The target is a toxin of the RelE/ParE family, the toxin half of a bacterial toxin-antitoxin pair. The binder is a nanobody of 115 residues, and its residues are numbered sequentially along the chain, not by an antibody scheme. All structures and binding outcomes here are computed, not measured, and only experiments could confirm them.

Target sequence: MAYAISYAASAATTLRKLGQRTARRLREAIGKLARAPRPPGFIQLKGGAGEMRIWVGDHRVIYEILDGEPVIMVPRIGHRREVYR
Starting nanobody: QVQLQESGGGLVQPGGSLRLSCAASGSVSSIESVGWYRQPPGKQREWVATINSDGSTYYADSVKGRFAISRDNAKNTVYLQMNDLKPEDTAVYYCNAALRDDNSWGQGTQVTVSS

Structure prediction before any mutation:
Amino acid sequence: MAYAISYAASAATTLRKLGQRTARRLREAIGKLARAPRPPGFIQLKGGAGEMRIWVGDHRVIYEILDGEPVIMVPRIGHRREVYR
Amino acid sequence: QVQLQESGGGLVQPGGSLRLSCAASGSVSSIESVGWYRQPPGKQREWVATINSDGSTYYADSVKGRFAISRDNAKNTVYLQMNDLKPEDTAVYYCNAALRDDNSWGQGTQVTVSS
């Protein structure tokens, strides 16, 4: 089963502000989640929402697996030195 | 740096059991989770099970109820108990340690389920 990928507005904005090479790397890694949503290095975050995290270079990608849709929702992308909000 | 070494693979009959071990050394305090992945012959690597640092466990649907992941913090070792093994469980099994900024792989251990 393949998931559709959906970005929250804040994550889409982050991608637009990044350099083209970095943004491409992020989009490619996030796209792979569509067929393999638990890649090596993933962590399921605590907090009850079922959010997960992967690293792509110096960036954290926060995402959720919505099995009923099916959709991978990406609410946040941040640099590793930033505090998650 | 974290080094991982898998062990416990082998040849087993359908319905049998094996326990895989993933021993971690090096900067083990940086490990946030450990996962098992497998690569069946001719297929892509797939996720099997994960244990987070808080002890929460998660399983692929194909192994739920048959496999159990656990951890012995004193030995820095994660185990995968595999019960009721089936021919489709045949694969090279890899452990992966998710670190804050990176991840680390073991070398893999072969599991073969055949009569």

The site on the target combines a loop running from Arg38 to Lys46, with Pro39, Pro40, Gly41, Phe42, Ile43 and Gln44 between them, and a more polar side formed by Arg53, Trp55, Gly57, Asp58 and Arg80. It offers greasy surface, exposed backbone and several positive charges, with Asp58 as the one acid. Each candidate below is compared with the template, meaning the best design so far; the starting nanobody is the first template.

The first candidate makes one replacement in CDR2, threonine 50 to glutamine. Does the longer polar side chain help?

Result: predicted affinity is higher, and Gln50 joins the template. Thr50 only packs against the target's Phe42. Gln50 packs against Phe42 and Ile43, and its side chain also hydrogen-bonds to the backbone of Phe42 and Gln44. The extra length probably lets it reach exposed backbone that threonine cannot. Some contacts elsewhere are lost, including binder Tyr37's packing on Pro39.

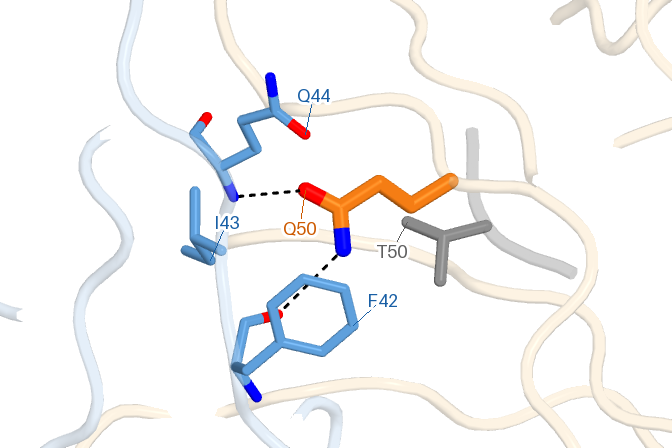
Threonine 50 to glutamine, with the old side chain gray, the new one orange, and the target's Phe42, Ile43 and Gln44 blue. Only one of the repeated predictions is pictured each time, with dashes for its possible hydrogen bonds; the discussion ignores those that don't recur across predictions.

The next candidate combines glutamate 32 to glycine in CDR1 with aspartate 54 to asparagine and tyrosine 58 to histidine in CDR2. What becomes of binding?

Result: predicted affinity is far lower, so the template stays as it is. In the template, Glu32 packs on the target's Ile43 and forms a salt bridge with Arg53, Tyr58 packs on Gln44, and Asp54 makes only slight contact with Lys46. The model gives no trustworthy pose for the candidate, so its contacts cannot show which replacement does the harm.

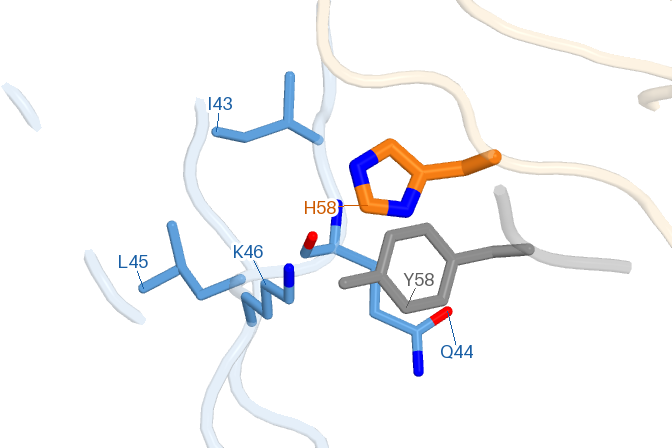
Tyrosine 58 to histidine, near the target's Ile43, Gln44, Leu45 and Lys46.

Now serine 33 to arginine in CDR1 is paired with asparagine 52 to phenylalanine in CDR2. Can the site take two much larger side chains?

Result: a far lower predicted affinity, and the template is kept. Ser33 packs on the target's Ile43, while the Asn52 side chain hydrogen-bonds to the backbone of Gln44. Again the new pose is not reliable. Phenylalanine's side chain cannot form that hydrogen bond, which may be part of the problem, but the two replacements are not separated.

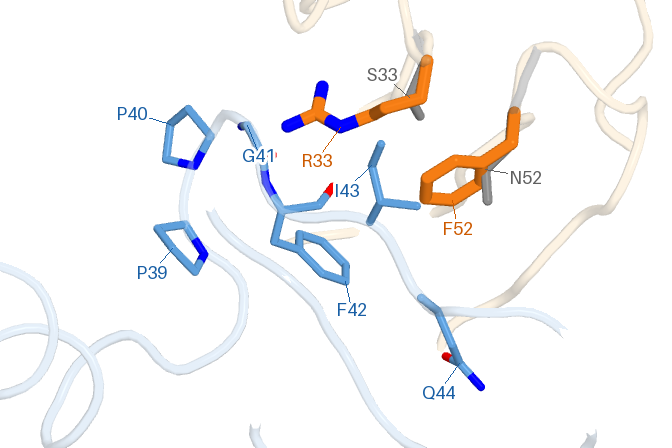
Serine 33 to arginine and asparagine 52 to phenylalanine, laid onto the earlier design's pose, near the target's Pro39, Pro40, Gly41, Phe42, Ile43 and Gln44.

Three replacements come next: asparagine 52 to glutamine and tyrosine 58 to leucine in CDR2, and arginine 100 to glycine in CDR3. Is the set an improvement?

Result: yes, predicted affinity is higher, and all three enter the template. Gln52 keeps the hydrogen bond to the backbone of the target's Gln44 and adds packing on Ile43. Leu58 still packs on Gln44 and now also on Phe42. Arg100 packed on Trp55 and Arg80, whereas Gly100 hardly meets Trp55. One likely benefit is removing a positive charge that sat near Arg80 with no acidic partner, though the three effects cannot be told apart.

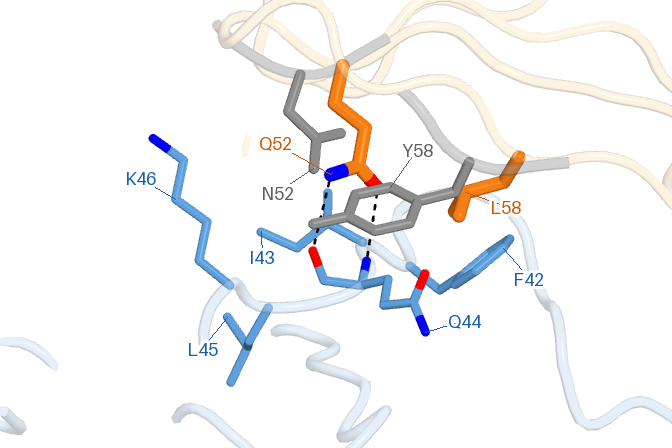
Asparagine 52 to glutamine and tyrosine 58 to leucine, near the target's Phe42, Ile43, Gln44, Leu45 and Lys46.

In CDR3, this candidate carries aspartate 101 to leucine and asparagine 103 to phenylalanine. Do two greasy side chains pay off here?

Result: predicted affinity is about the same, and the template does not change. Asp101 packs on the target's Trp55 and Gly57; Leu101 packs on Trp55 and Arg80. Asn103 packs on Pro40 and hydrogen-bonds to the backbone of Gly41, while Phe103 packs on both residues without that bond. Perhaps the added greasy contact merely pays for the lost polar one.

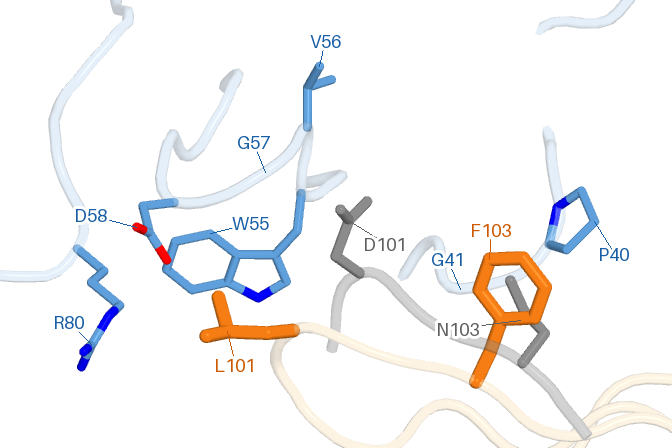
Aspartate 101 to leucine and asparagine 103 to phenylalanine, near the target's Pro40, Gly41, Trp55, Val56, Gly57, Asp58 and Arg80.

The same two positions change differently: aspartate 101 to arginine and asparagine 103 to tyrosine. Does this pair do any better?

Result: it does, with higher predicted affinity, and both replacements are carried forward. Arg101 packs on the target's Trp55 and Arg80 and forms a salt bridge with Asp58. Tyr103 packs on Pro40 and Gly41, much as phenylalanine did. The attraction to Asp58 probably outweighs the crowding of like charges between Arg101 and Arg80, but the pair is only tested together.

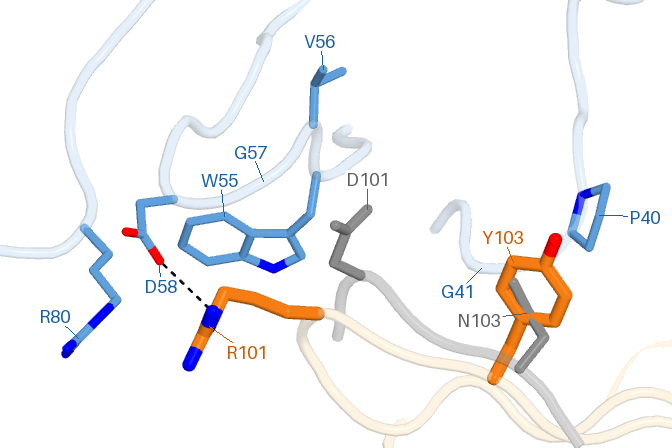
Aspartate 101 to arginine and asparagine 103 to tyrosine, near the target's Pro40, Gly41, Trp55, Val56, Gly57, Asp58 and Arg80.

Next come asparagine 96 to serine, glycine 100 to arginine and tyrosine 103 to serine, all in CDR3. How does the loop fare?

Result: predicted affinity is far lower, and the template stands. Ser96 and Ser103 make only slight contact where Asn96 packed on the target's Pro40 and Tyr103 on Pro40 and Gly41. Arg100 packs on Trp55 but brings a like charge near Arg80, and Arg101 loses its packing on Trp55. Trading tyrosine's broad ring for a tiny serine is a plausible cause, though not an isolated one.

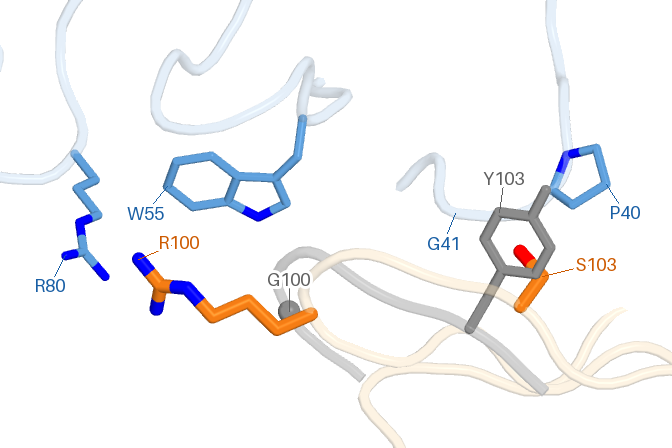
Glycine 100 to arginine and tyrosine 103 to serine, near the target's Pro40, Gly41, Trp55 and Arg80.

A single replacement follows in CDR2, glutamine 52 to lysine. Can a charged side chain stand in for a neutral one?

Result: no; predicted affinity falls far below the template, which is retained. Lys52 still hydrogen-bonds to the backbone of the target's Gln44, but the packing on Ile43 and Gln44 is gone. Lysine's charge is probably a poor match for greasy Ile43. Because nothing else changes, the loss belongs to this replacement.

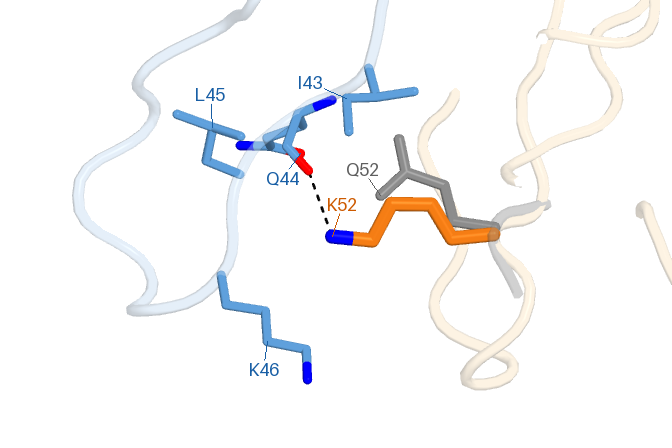
Glutamine 52 to lysine, near the target's Ile43, Gln44, Leu45 and Lys46.

Here glutamate 32 to valine in CDR1 is joined by leucine 99 to alanine in CDR3. What does the pair cost?

Result: almost nothing, since predicted affinity is about the same; the template is unchanged. Glu32's salt bridge with the target's Arg53 disappears, and Val32 only brushes Ile43. Position 99 has no steady target contact before or after. Arg101 gains a hydrogen bond to the backbone of Gly57, which may help offset the lost charge pair.

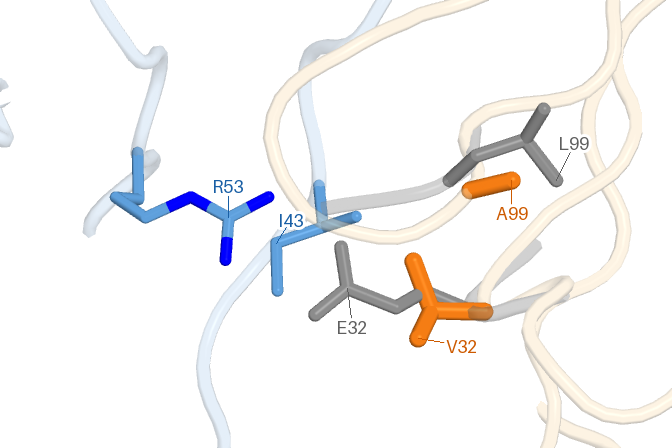
Glutamate 32 to valine and leucine 99 to alanine, near the target's Ile43 and Arg53.

Three neighbors in CDR3 change together: glycine 100 to threonine, arginine 101 to lysine and tyrosine 103 to leucine. Do these gentler swaps hold?

Result: they do not. Predicted affinity is far lower, and the template remains. Thr100 gains packing on the target's Trp55 and a hydrogen bond to it from the binder's own backbone. Lys101 keeps the salt bridge with Asp58 but loses the packing on Trp55 and Arg80. Leu103 packs on Pro40 but no longer on Gly41, perhaps because it lacks tyrosine's larger ring. Tyr37 and Asn96 also lose contacts, so no single cause stands out.

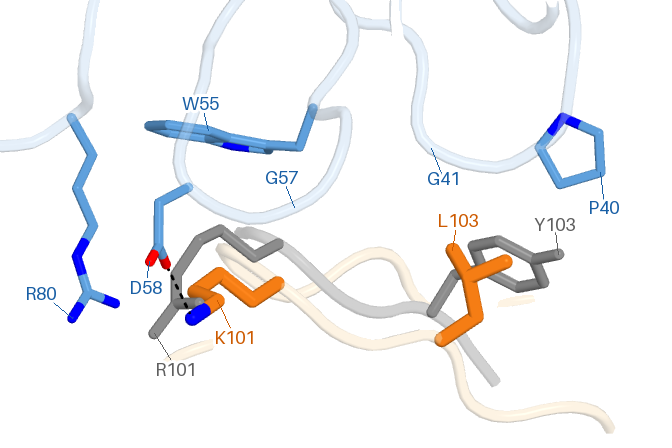
Arginine 101 to lysine and tyrosine 103 to leucine, near the target's Pro40, Gly41, Trp55, Gly57, Asp58 and Arg80.

This candidate has glutamine 52 to phenylalanine in CDR2 and alanine 98 to serine in CDR3. Does more aromatic surface help?

Result: predicted affinity is far lower, and the template is kept. Phe52 packs on the target's Phe42, Ile43 and Gln44 but gives up the hydrogen bond to the Gln44 backbone. Ser98 gains one to the backbone of Phe42. The whole pose shifts, however, and contacts from Gln50, Asp54 and Leu58 are lost. The bulky ring may force that shift, though Ser98 could contribute.

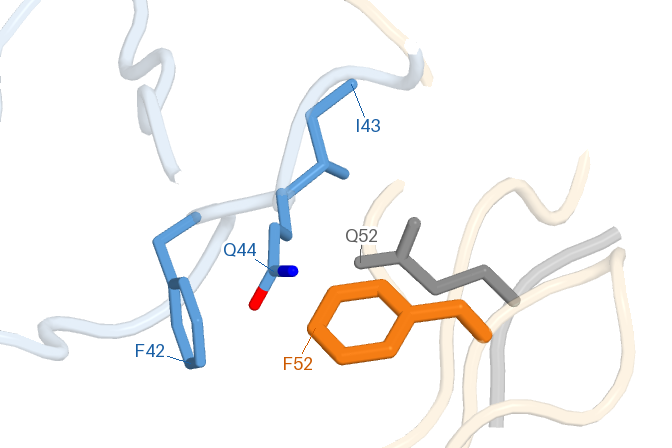
Glutamine 52 to phenylalanine, near the target's Phe42, Ile43 and Gln44.

Glutamate 32 to valine returns, now with asparagine 96 to serine in CDR3. Does the template need either original side chain?

Result: apparently not much, as predicted affinity is about the same; neither replacement is adopted. The salt bridge with the target's Arg53 is lost, Ser96 only grazes Pro40, and Gln52 stops packing on Gln44. The contacts alone would suggest a penalty, and they do not explain why none appears.

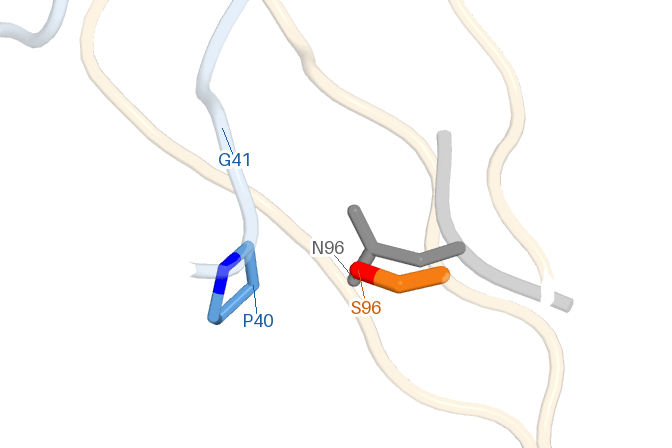
Asparagine 96 to serine, near the target's Pro40 and Gly41.

Now glutamine 52 to isoleucine is combined with asparagine 96 to lysine and tyrosine 103 to phenylalanine. Will this mixture be tolerated?

Result: predicted affinity is far lower, and the template holds. There is no dependable pose to compare. Isoleucine's side chain cannot hydrogen-bond to the backbone of the target's Gln44 as Gln52 does, a likely handicap, but the other two replacements may share the blame.

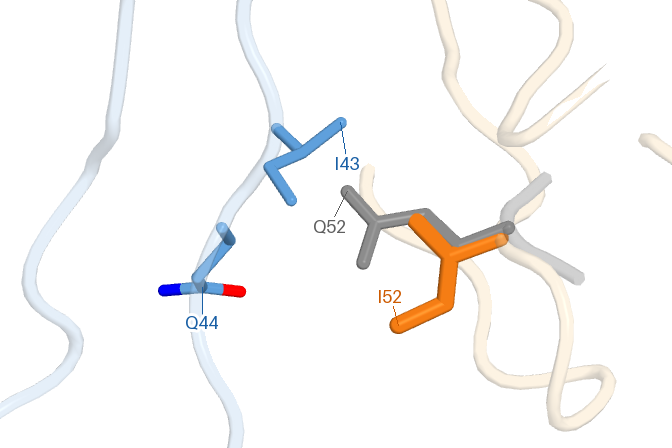
Glutamine 52 to isoleucine, laid onto the earlier design's pose, near the target's Ile43 and Gln44.

One replacement stands alone in CDR3, glycine 100 to tyrosine. Is a large ring useful at this spot?

Result: predicted affinity is about the same, so the template keeps glycine. Gly100 barely meets the target's Arg53 and Trp55, while Tyr100 packs on Trp55. The added contact brings no predicted gain, and the contacts do not say why.

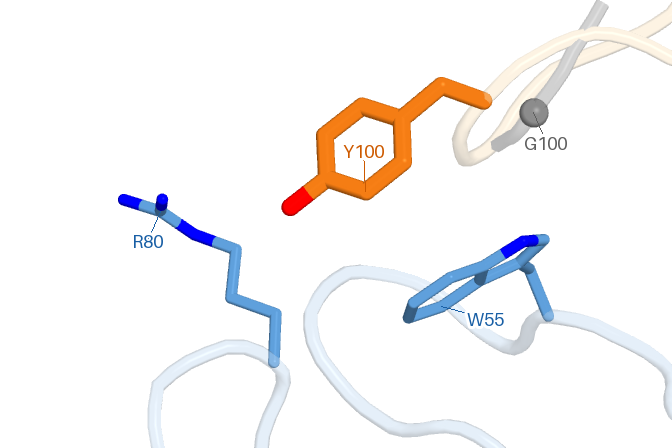
Glycine 100 to tyrosine, near the target's Trp55 and Arg80.

Serine 33 to threonine in CDR1 is tested with arginine 101 to asparagine in CDR3. Can a neutral side chain replace the arginine?

Result: predicted affinity is far lower, and the template is not altered. Thr33 packs on the target's Ile43, a small gain. Asn101 still packs on Trp55 and hydrogen-bonds to the backbone of Gly57, but it has no charge to pair with Asp58. That loss is a reasonable suspect, although Gln52, Asn96 and Ala98 lose packing too.

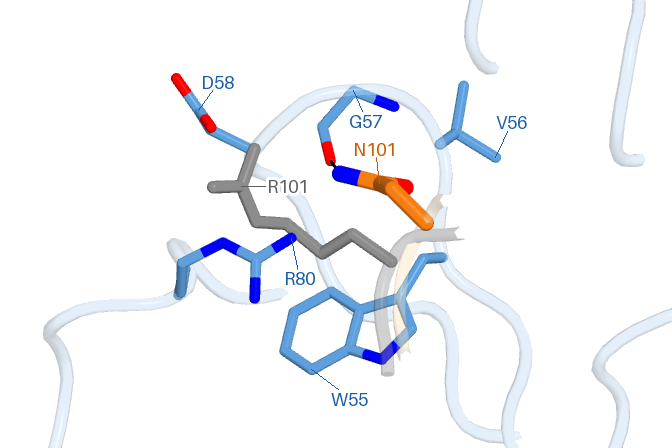
Arginine 101 to asparagine, near the target's Trp55, Val56, Gly57, Asp58 and Arg80.

The last candidate joins alanine 98 to leucine, arginine 101 to lysine and tyrosine 103 to phenylalanine, all in CDR3. Is close chemical similarity enough?

Result: it is not; predicted affinity is far lower and the template stays. Lys101 keeps both its packing on the target's Trp55 and its salt bridge with Asp58. Leu98 still packs on Gly41, but Phe103 now packs only on Pro40. Tyr37 loses its hydrogen bond to the Arg38 backbone and its packing on Pro39. Leucine's extra bulk may disturb the fit, but the set does not isolate it.

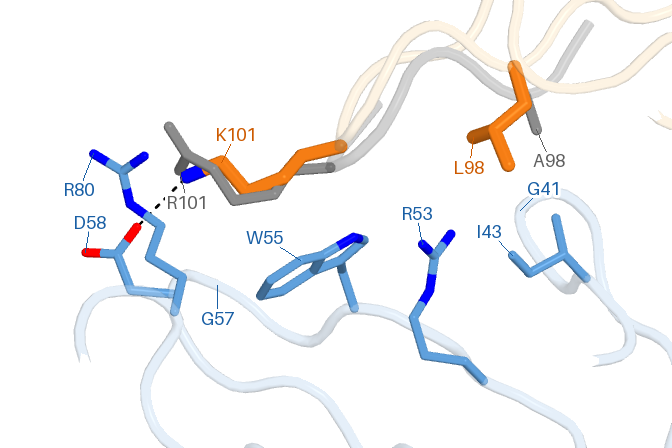
Alanine 98 to leucine and arginine 101 to lysine, near the target's Gly41, Arg53, Trp55, Gly57, Asp58 and Arg80.

The overall best is therefore the template formed by the sixth candidate, with Gln50, Gln52, Leu58, Gly100, Arg101 and Tyr103. Its predicted affinity is far higher than that of the starting nanobody.

Final nanobody: QVQLQESGGGLVQPGGSLRLSCAASGSVSSIESVGWYRQPPGKQREWVAQIQSDGSTLYADSVKGRFAISRDNAKNTVYLQMNDLKPEDTAVYYCNAALGRDYSWGQGTQVTVSS

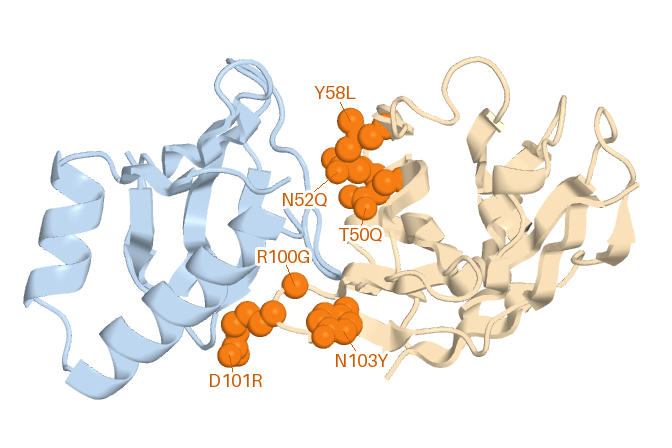
The whole final complex, with the target pale blue, the binder pale orange, and the side chains that differ from the start shown as orange spheres.

What does this target want from a binder? The predictions favor neutral, hydrogen-bonding side chains in CDR2 facing the Phe42 to Gln44 stretch. Gln50 improves on threonine by itself. At position 52, glutamine combines packing with a backbone hydrogen bond; lysine alone is strongly disfavored, and phenylalanine and isoleucine appear only in sets that fare badly. Leu58 adds greasy contact with Phe42, though its benefit is never isolated.

In CDR3, the predictions favor Arg101, which can pair with Asp58 and pack on Trp55, and an aromatic Tyr103 against Pro40 and Gly41. Lysine or asparagine at 101, and serine, leucine or phenylalanine at 103, occur only in poorer combinations, so their separate costs remain uncertain. Position 100 can stay small: tyrosine there adds contact without predicted gain, and an arginine brings unpaired positive charge near Arg80.

Some positions look forgiving. Glu32 gives way to valine, and Asn96 to serine, without clear predicted loss in the sets that test them together, although both positions also appear in failing sets. The general advice is to satisfy the loop's backbone, cover its greasy surface, pair positive charge with Asp58, and be wary of counting contacts alone.